The target is a putative lumazine-binding protein from Cellvibrionales. The site engaged by the antibody Fv spans the face of a helix, an adjoining strand and the loop at the target's C-terminus.

Target sequence: MAAQKLQHFSDHLEIQSVLNLYASAIDKRQWSQLEQVFTPDAVANFIGIGQFDGRQAITDLISSVLCQCAATQHLLGNYEIQVNGDEAHTTCYLSAMHAGLGDYEGKTLTVWGEYTDKLVRTPEGWRITHRQLDSIFAQGDIGLNA

Starting antibody: VH: QVQLQESGPGLVKPSETLSLTCTVSGFSVGLNFWHWVRQAPGKGLEWLGVILPGGSTYYNTPFTSRLTISVDTSKNQFSLKLSSVTAADTAVYYCARISIQFDSHWGQGTLVTVSS VL: EIVLTQSPDFQSVTPKEKVTITCRASQSVSRDLHWYQQKPDQSPKLLIKHASTLASGIPSRFSGSGSGTDFTLTINSLEAEDAATYYCQQSFRVQSTFGQGTKLEIK

Residues are numbered sequentially along each chain. In the starting complex, the light chain lies along the target from Asn45 to Phe52, while the heavy chain reaches target Ile49 and Phe52 in the strand, Leu61 and Gln68 in the helix, and Gly143 to Asn145 near the terminus. Every structure here is modeled, and every binding outcome is a prediction rather than a measurement. Each trial is compared with the baseline, the best design up to that point.

Trial 1, light-chain D32E, is predicted to improve binding and becomes the baseline. The aspartate rests against target Ile47, whereas the glutamate hydrogen-bonds to the backbone of target Gly48. Since the charge is unchanged, the benefit probably comes from the extra methylene's reach. Heavy-chain Asn32 also gains a bond to the target's Asn145 backbone, although some packing is lost elsewhere.

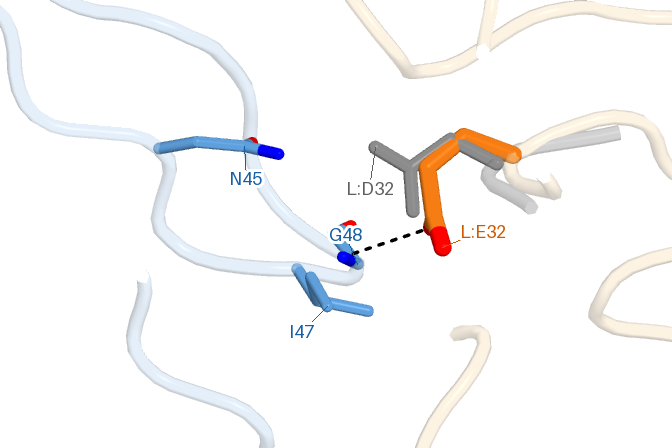
Light-chain D32E near target Asn45, Ile47 and Gly48, with the old side chain gray, the new one orange and target residues blue. Here and below, any dashes link polar atoms that lie close in one sampled model; the discussion ignores those that don't recur across predictions.

Trial 2 pairs heavy-chain P53N with light-chain R93P and ranks far lower. In the baseline, heavy-chain Pro53 lies against target Leu144 and bonds through its backbone to target Ser64, while light-chain Arg93 forms a salt bridge with target Asp53. The variant cannot be placed reliably. Losing the charge pair could be responsible, as could altering the stiffness of two loops.

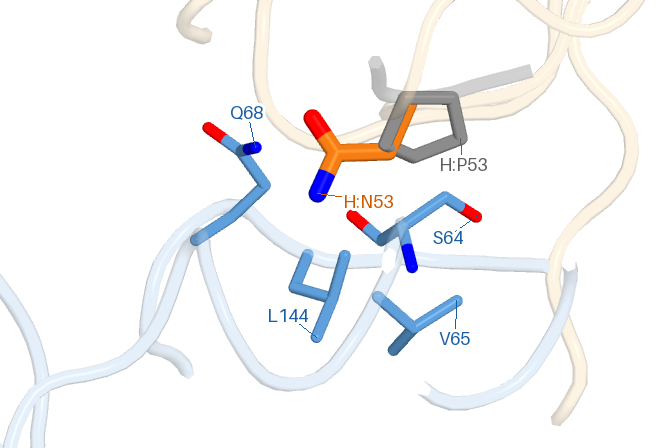
Heavy-chain P53N, overlaid on the baseline pose, with target Ser64, Val65, Gln68 and Leu144.

Heavy-chain Q101Y, in trial 3, is predicted to impair binding. The glutamine only grazes target Ser135, Phe137 and Ala138, and the tyrosine finds no lasting partner. Heavy-chain Leu31 and Asn32 lose contacts in the target's Gly143–Leu144 segment, suggesting that the bulky ring disturbs the fit indirectly.

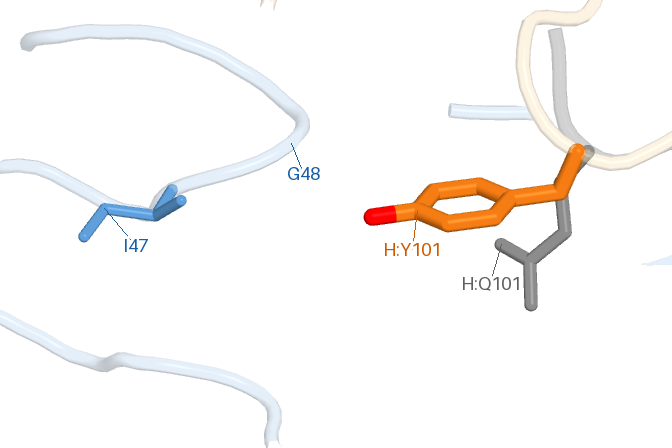
Heavy-chain Q101Y with target Ile47 and Gly48, the old binder overlaid on the new pose.

In trial 4, heavy-chain I100L is predicted to be harmless. Leucine sits more closely against target Gly48 than isoleucine does, but moving the side chain's branch brings no clear advantage, and the baseline stands.

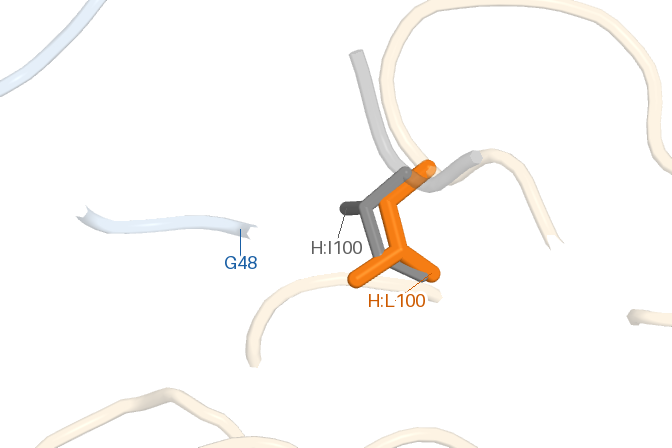
Heavy-chain I100L beside target Gly48.

Trial 5 combines heavy-chain N32W with light-chain F92L, for a large predicted loss. Heavy-chain Asn32 normally bonds to the target backbone at Gly143 and Asn145, and light-chain Phe92 lies against target Gln51 and pairs with its backbone. No dependable complex emerges. Tryptophan seems a poor substitute for a small amide so close to the target backbone, though the two mutations cannot be separated.

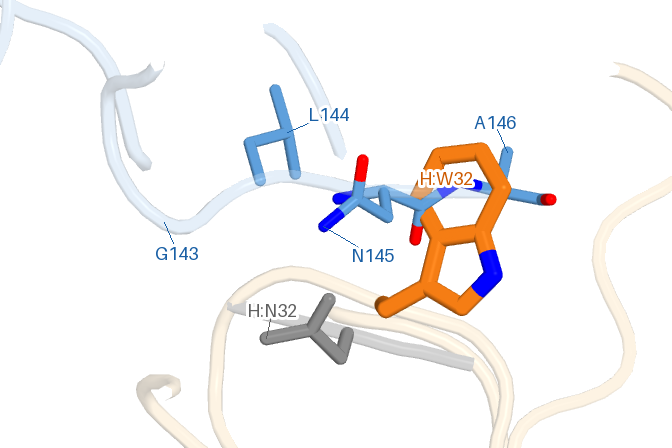
Heavy-chain N32W, overlaid on the baseline pose, with target Gly143 through Ala146.

With heavy-chain N32K and L52M and light-chain E32W, trial 6 ranks far lower. It replaces the side chains that bond to the target backbone at Gly143, Asn145 and Gly48, along with a leucine that skims the helix. Giving up those polar anchors is a plausible cause, but the variant's position is too uncertain to assign new contacts.

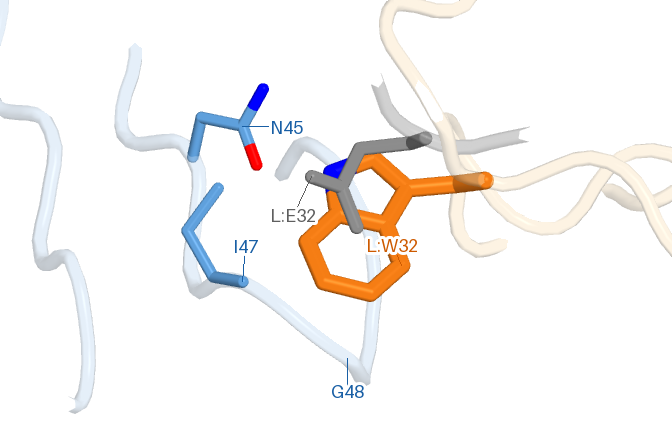
Light-chain E32W with target Asn45, Ile47 and Gly48.

The light-chain mutations H50N, F92N and R93Q of trial 7 are together predicted to be harmful. Position 50 loses its faint contact with target Ile47 and Gly48. Position 92 keeps its backbone bond to target Gln51 but no longer packs there, and the neutral glutamine at 93 cannot maintain the salt bridge to target Asp53. That bridge is a likely contributor to the loss.

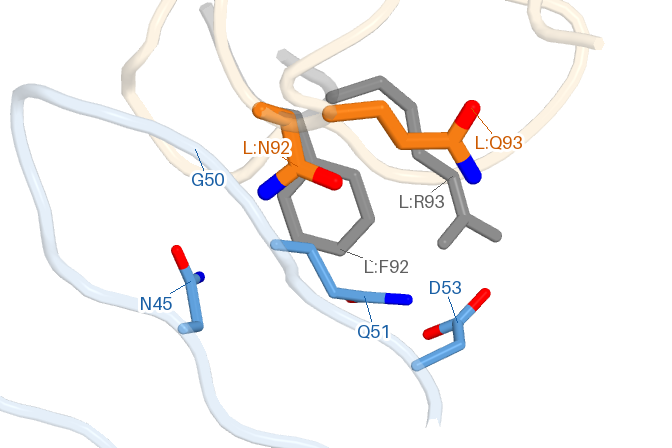
Light-chain F92N and R93Q with target Asn45, Gly50, Gln51 and Asp53.

Trial 8, light-chain F92M, ranks about level with the baseline and is not kept. The ring's packing against target Gln51 disappears, the backbone-to-backbone hydrogen bond survives, and heavy-chain Ile100 settles against target Gly48. The aromatic ring thus appears dispensable, as might be expected where recognition runs through the main chain.

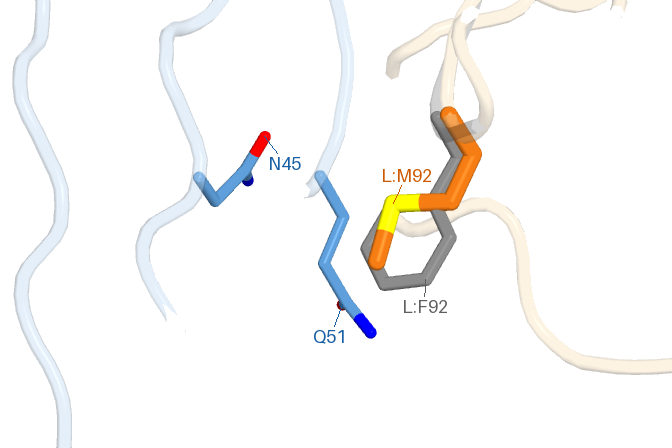
Light-chain F92M with target Asn45 and Gln51.

Trial 9 joins heavy-chain I100L and Q101R to light-chain V94I, and the result is a predicted gain. Heavy-chain Leu100 meets target Gly48, while heavy-chain Arg101 merely brushes target Ser135, Ala138 and Ala146. Light-chain Ile94 keeps valine's contact with target Phe52 and offers the ring more nonpolar surface. Heavy-chain Asn32 and Ser99 lose bonds to the target backbone at Asn145 and Ala146. Because I100L alone is neutral, the gain probably involves one or both of its companions. All three enter the baseline.

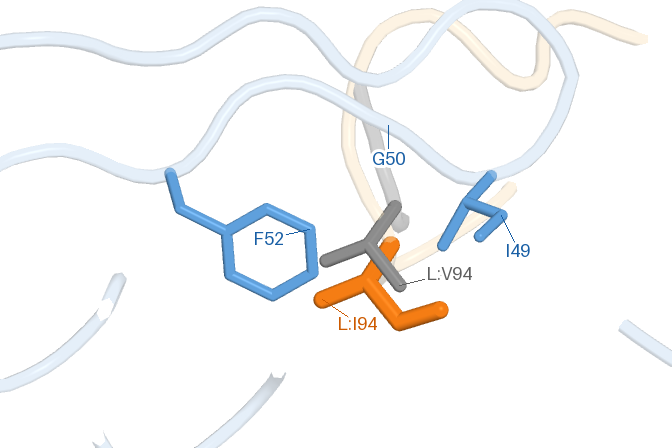
Light-chain V94I with target Ile49, Gly50 and Phe52.

In trial 10, heavy-chain N32Q with light-chain H50Y and I94S is predicted to impair binding severely. The glutamine bonds to target Asn145 instead of Gly143, and the tyrosine bonds to the target's Gly48 backbone, but the serine abandons target Phe52. The antibody shifts, and heavy-chain Leu31 loses contacts along the terminal segment. The new hydrogen bonds apparently fail to repay what is lost.

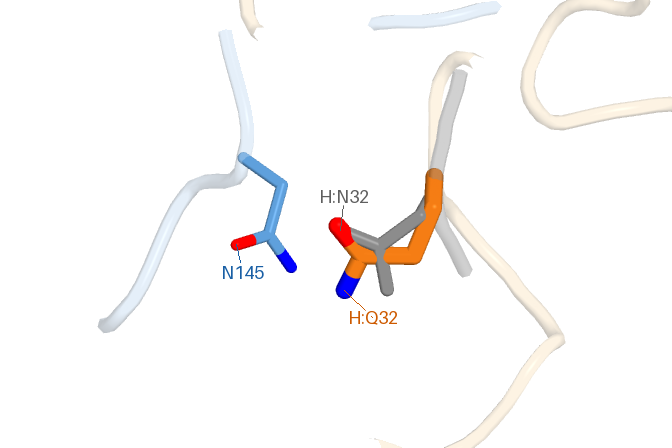
Heavy-chain N32Q with target Asn145, the old binder overlaid on the new pose.

Trial 11 introduces heavy-chain Y58D with light-chain E32M and I94R, and ranks far lower. The original tyrosine and isoleucine both lean on target Phe52, and charged replacements are probably costly to bury there. Methionine also lacks the carboxylate that bonds to target Gly48. These remain inferences, since the variant has no trustworthy placement.

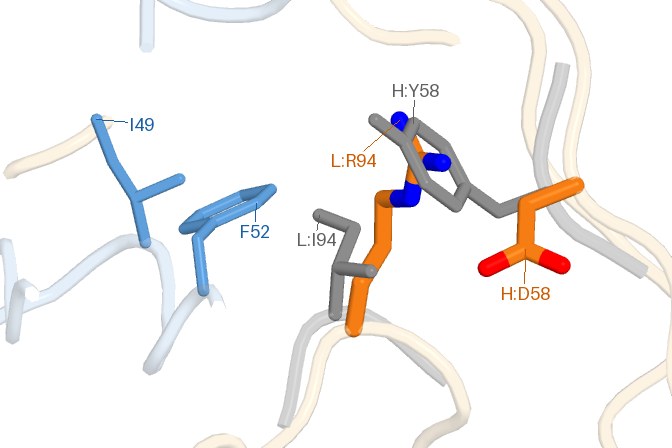
Light-chain I94R and heavy-chain Y58D, overlaid on the baseline pose, with target Ile49 and Phe52.

Heavy-chain Y58V, alone in trial 13's numerical predecessor series, is not what trial 12 tests: trial 12 makes heavy-chain S104N with light-chain E32N and F92R, and is predicted to be harmful. Heavy-chain position 104 has no stable contact either way. Light-chain Arg92 keeps the backbone pairing with target Gln51 and adds a hydrogen bond, but light-chain Asn32 loses the bond to target Gly48, and heavy-chain Leu100 loses its packing there. Like the starting aspartate, asparagine may simply be too short.

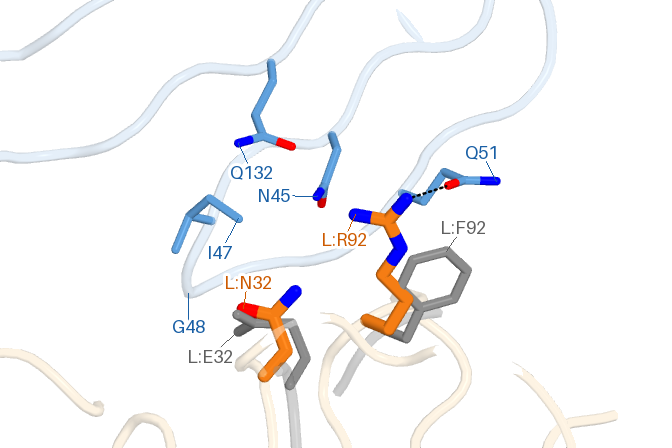
Light-chain F92R and E32N with target Asn45, Ile47, Gly48, Gln51 and Gln132.

Trial 13, heavy-chain Y58V, brings a large predicted loss. With the tyrosine that rests on target Phe52 removed, the complex can no longer be modeled with confidence. Valine is nonpolar but short, so this position seems to need the reach or broad face of a ring.

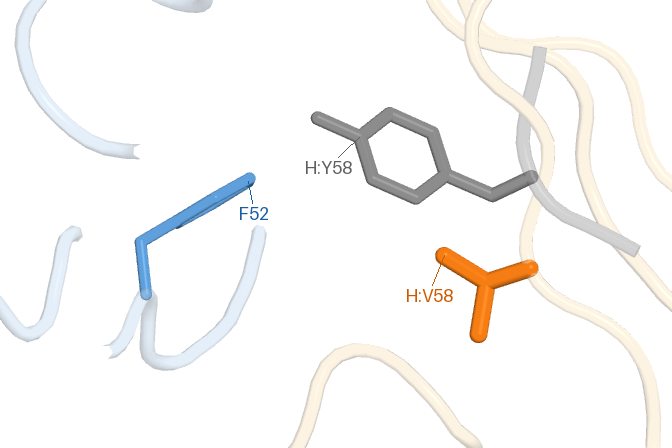
Heavy-chain Y58V beside target Phe52.

Heavy-chain F27W, G30H and L52S make up trial 14, which ranks far lower. The tryptophan presses closer to target Asn145, the histidine has no settled contact, and the serine trades a light touch on target Leu61 and Ser64 for a hydrogen bond to target Asp60. The antibody moves, and heavy-chain Leu31 loses contacts from target Gly143 to Asn145. The contacts do not single out a cause.

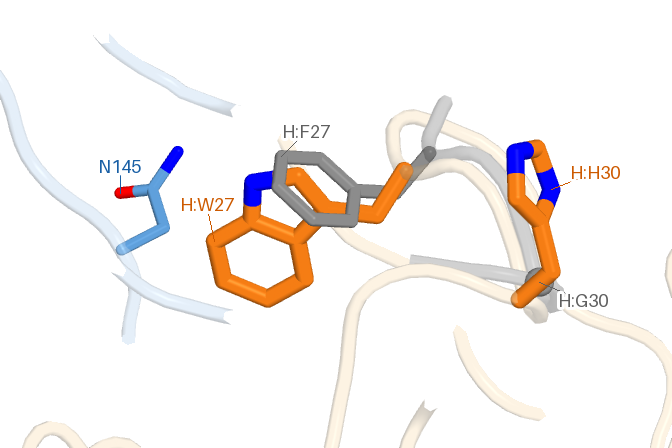
Heavy-chain F27W and G30H with target Asn145, the old binder overlaid on the new pose.

Trial 15 pairs heavy-chain L52F with light-chain S30Q and is predicted to improve binding greatly. Where leucine hardly reaches the helix, phenylalanine spreads across target Asp60, Leu61 and Ser64. The antibody shifts, bringing heavy-chain Phe33 and Pro53 against target Ser64, while heavy-chain Leu31 leaves target Gly143 and Leu144 and bonds differently to Asn145. Light-chain Gln30 only grazes target Asn45, so fuller coverage of the helix is the likelier explanation, although neither mutation is tested alone. Both are carried forward.

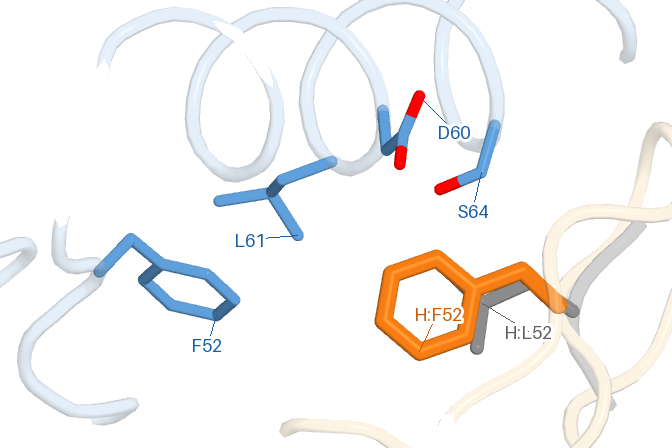
Heavy-chain L52F with target Phe52, Asp60, Leu61 and Ser64, the old binder overlaid on the new pose.

In trial 16, heavy-chain F33T and F52N with light-chain E32N give a large predicted loss. The smaller polar residues surrender both rings' packing on the helix, and heavy-chain Ser56 loses its bond to target Asp60. Light-chain Glu32, which now lies against target Gly48 and Ile49, gives way to an asparagine that scarcely reaches them. New hydrogen bonds elsewhere, to target Asn145 and Gly48, evidently do not compensate.

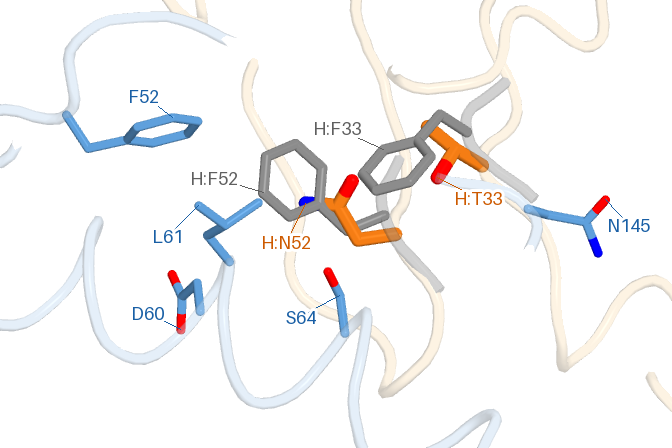
Heavy-chain F52N and F33T with target Phe52, Asp60, Leu61, Ser64 and Asn145.

Trial 17, heavy-chain S28T and G54N, leaves predicted binding essentially unchanged and is not adopted. Position 28 makes no steady contact before or after. The new asparagine hydrogen-bonds to target Asp60, Ser63 and Ser64, while heavy-chain Phe33 loses its packing on that last serine. Exposed polar groups must shed water to pair, which may cancel the benefit.

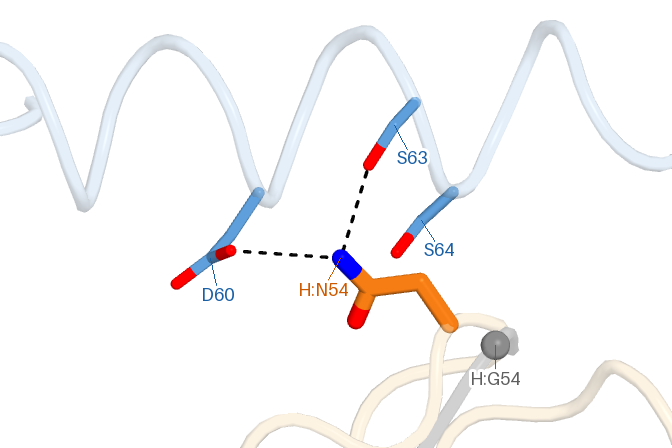
Heavy-chain G54N with target Asp60, Ser63 and Ser64.

The best design overall comes from trial 15 and ranks far higher than the start, with a confidently modeled interface. It carries heavy-chain L52F, I100L and Q101R and light-chain S30Q, D32E and V94I.

Its sequence: VH: QVQLQESGPGLVKPSETLSLTCTVSGFSVGLNFWHWVRQAPGKGLEWLGVIFPGGSTYYNTPFTSRLTISVDTSKNQFSLKLSSVTAADTAVYYCARISLRFDSHWGQGTLVTVSS VL: EIVLTQSPDFQSVTPKEKVTITCRASQSVQRELHWYQQKPDQSPKLLIKHASTLASGIPSRFSGSGSGTDFTLTINSLEAEDAATYYCQQSFRIQSTFGQGTKLEIK

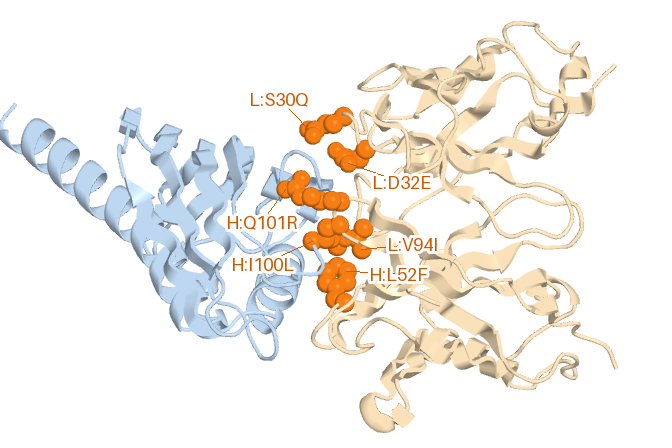
The whole final complex, with the target pale blue, the binder pale orange and side chains that differ from the start as orange spheres.

On the target helix, the predictions favor broad aromatic side chains: heavy-chain Phe52 across Asp60, Leu61 and Ser64, heavy-chain Phe33 beside it, and heavy-chain Tyr58, which in the final complex joins heavy-chain Ser56 in bonding to target Asp60. Along the strand and its neighboring loop, they favor light-chain residues with a glutamate's reach at 32, a branched nonpolar side chain at 94 against target Phe52, and arginine at 93 opposite target Asp53. Light-chain position 92 pairs through its backbone and accepts methionine as well as phenylalanine. At the terminal loop, heavy-chain Leu31, Asn32 and Arg97 hold target Asn145, while heavy-chain Ser99, Leu100 and Arg101 meet target Ala146, with the leucine also reaching target Ile49 and Leu61.

The predictions disfavor valine at heavy-chain 58 and tyrosine at heavy-chain 101. On the evidence of combined mutations only, they also disfavor enlarging heavy-chain Asn32, replacing light-chain Arg93, or putting polar residues at heavy-chain 52 or light-chain 94. Extra hydrogen bonds are not expected to help reliably when they come at the expense of close packing.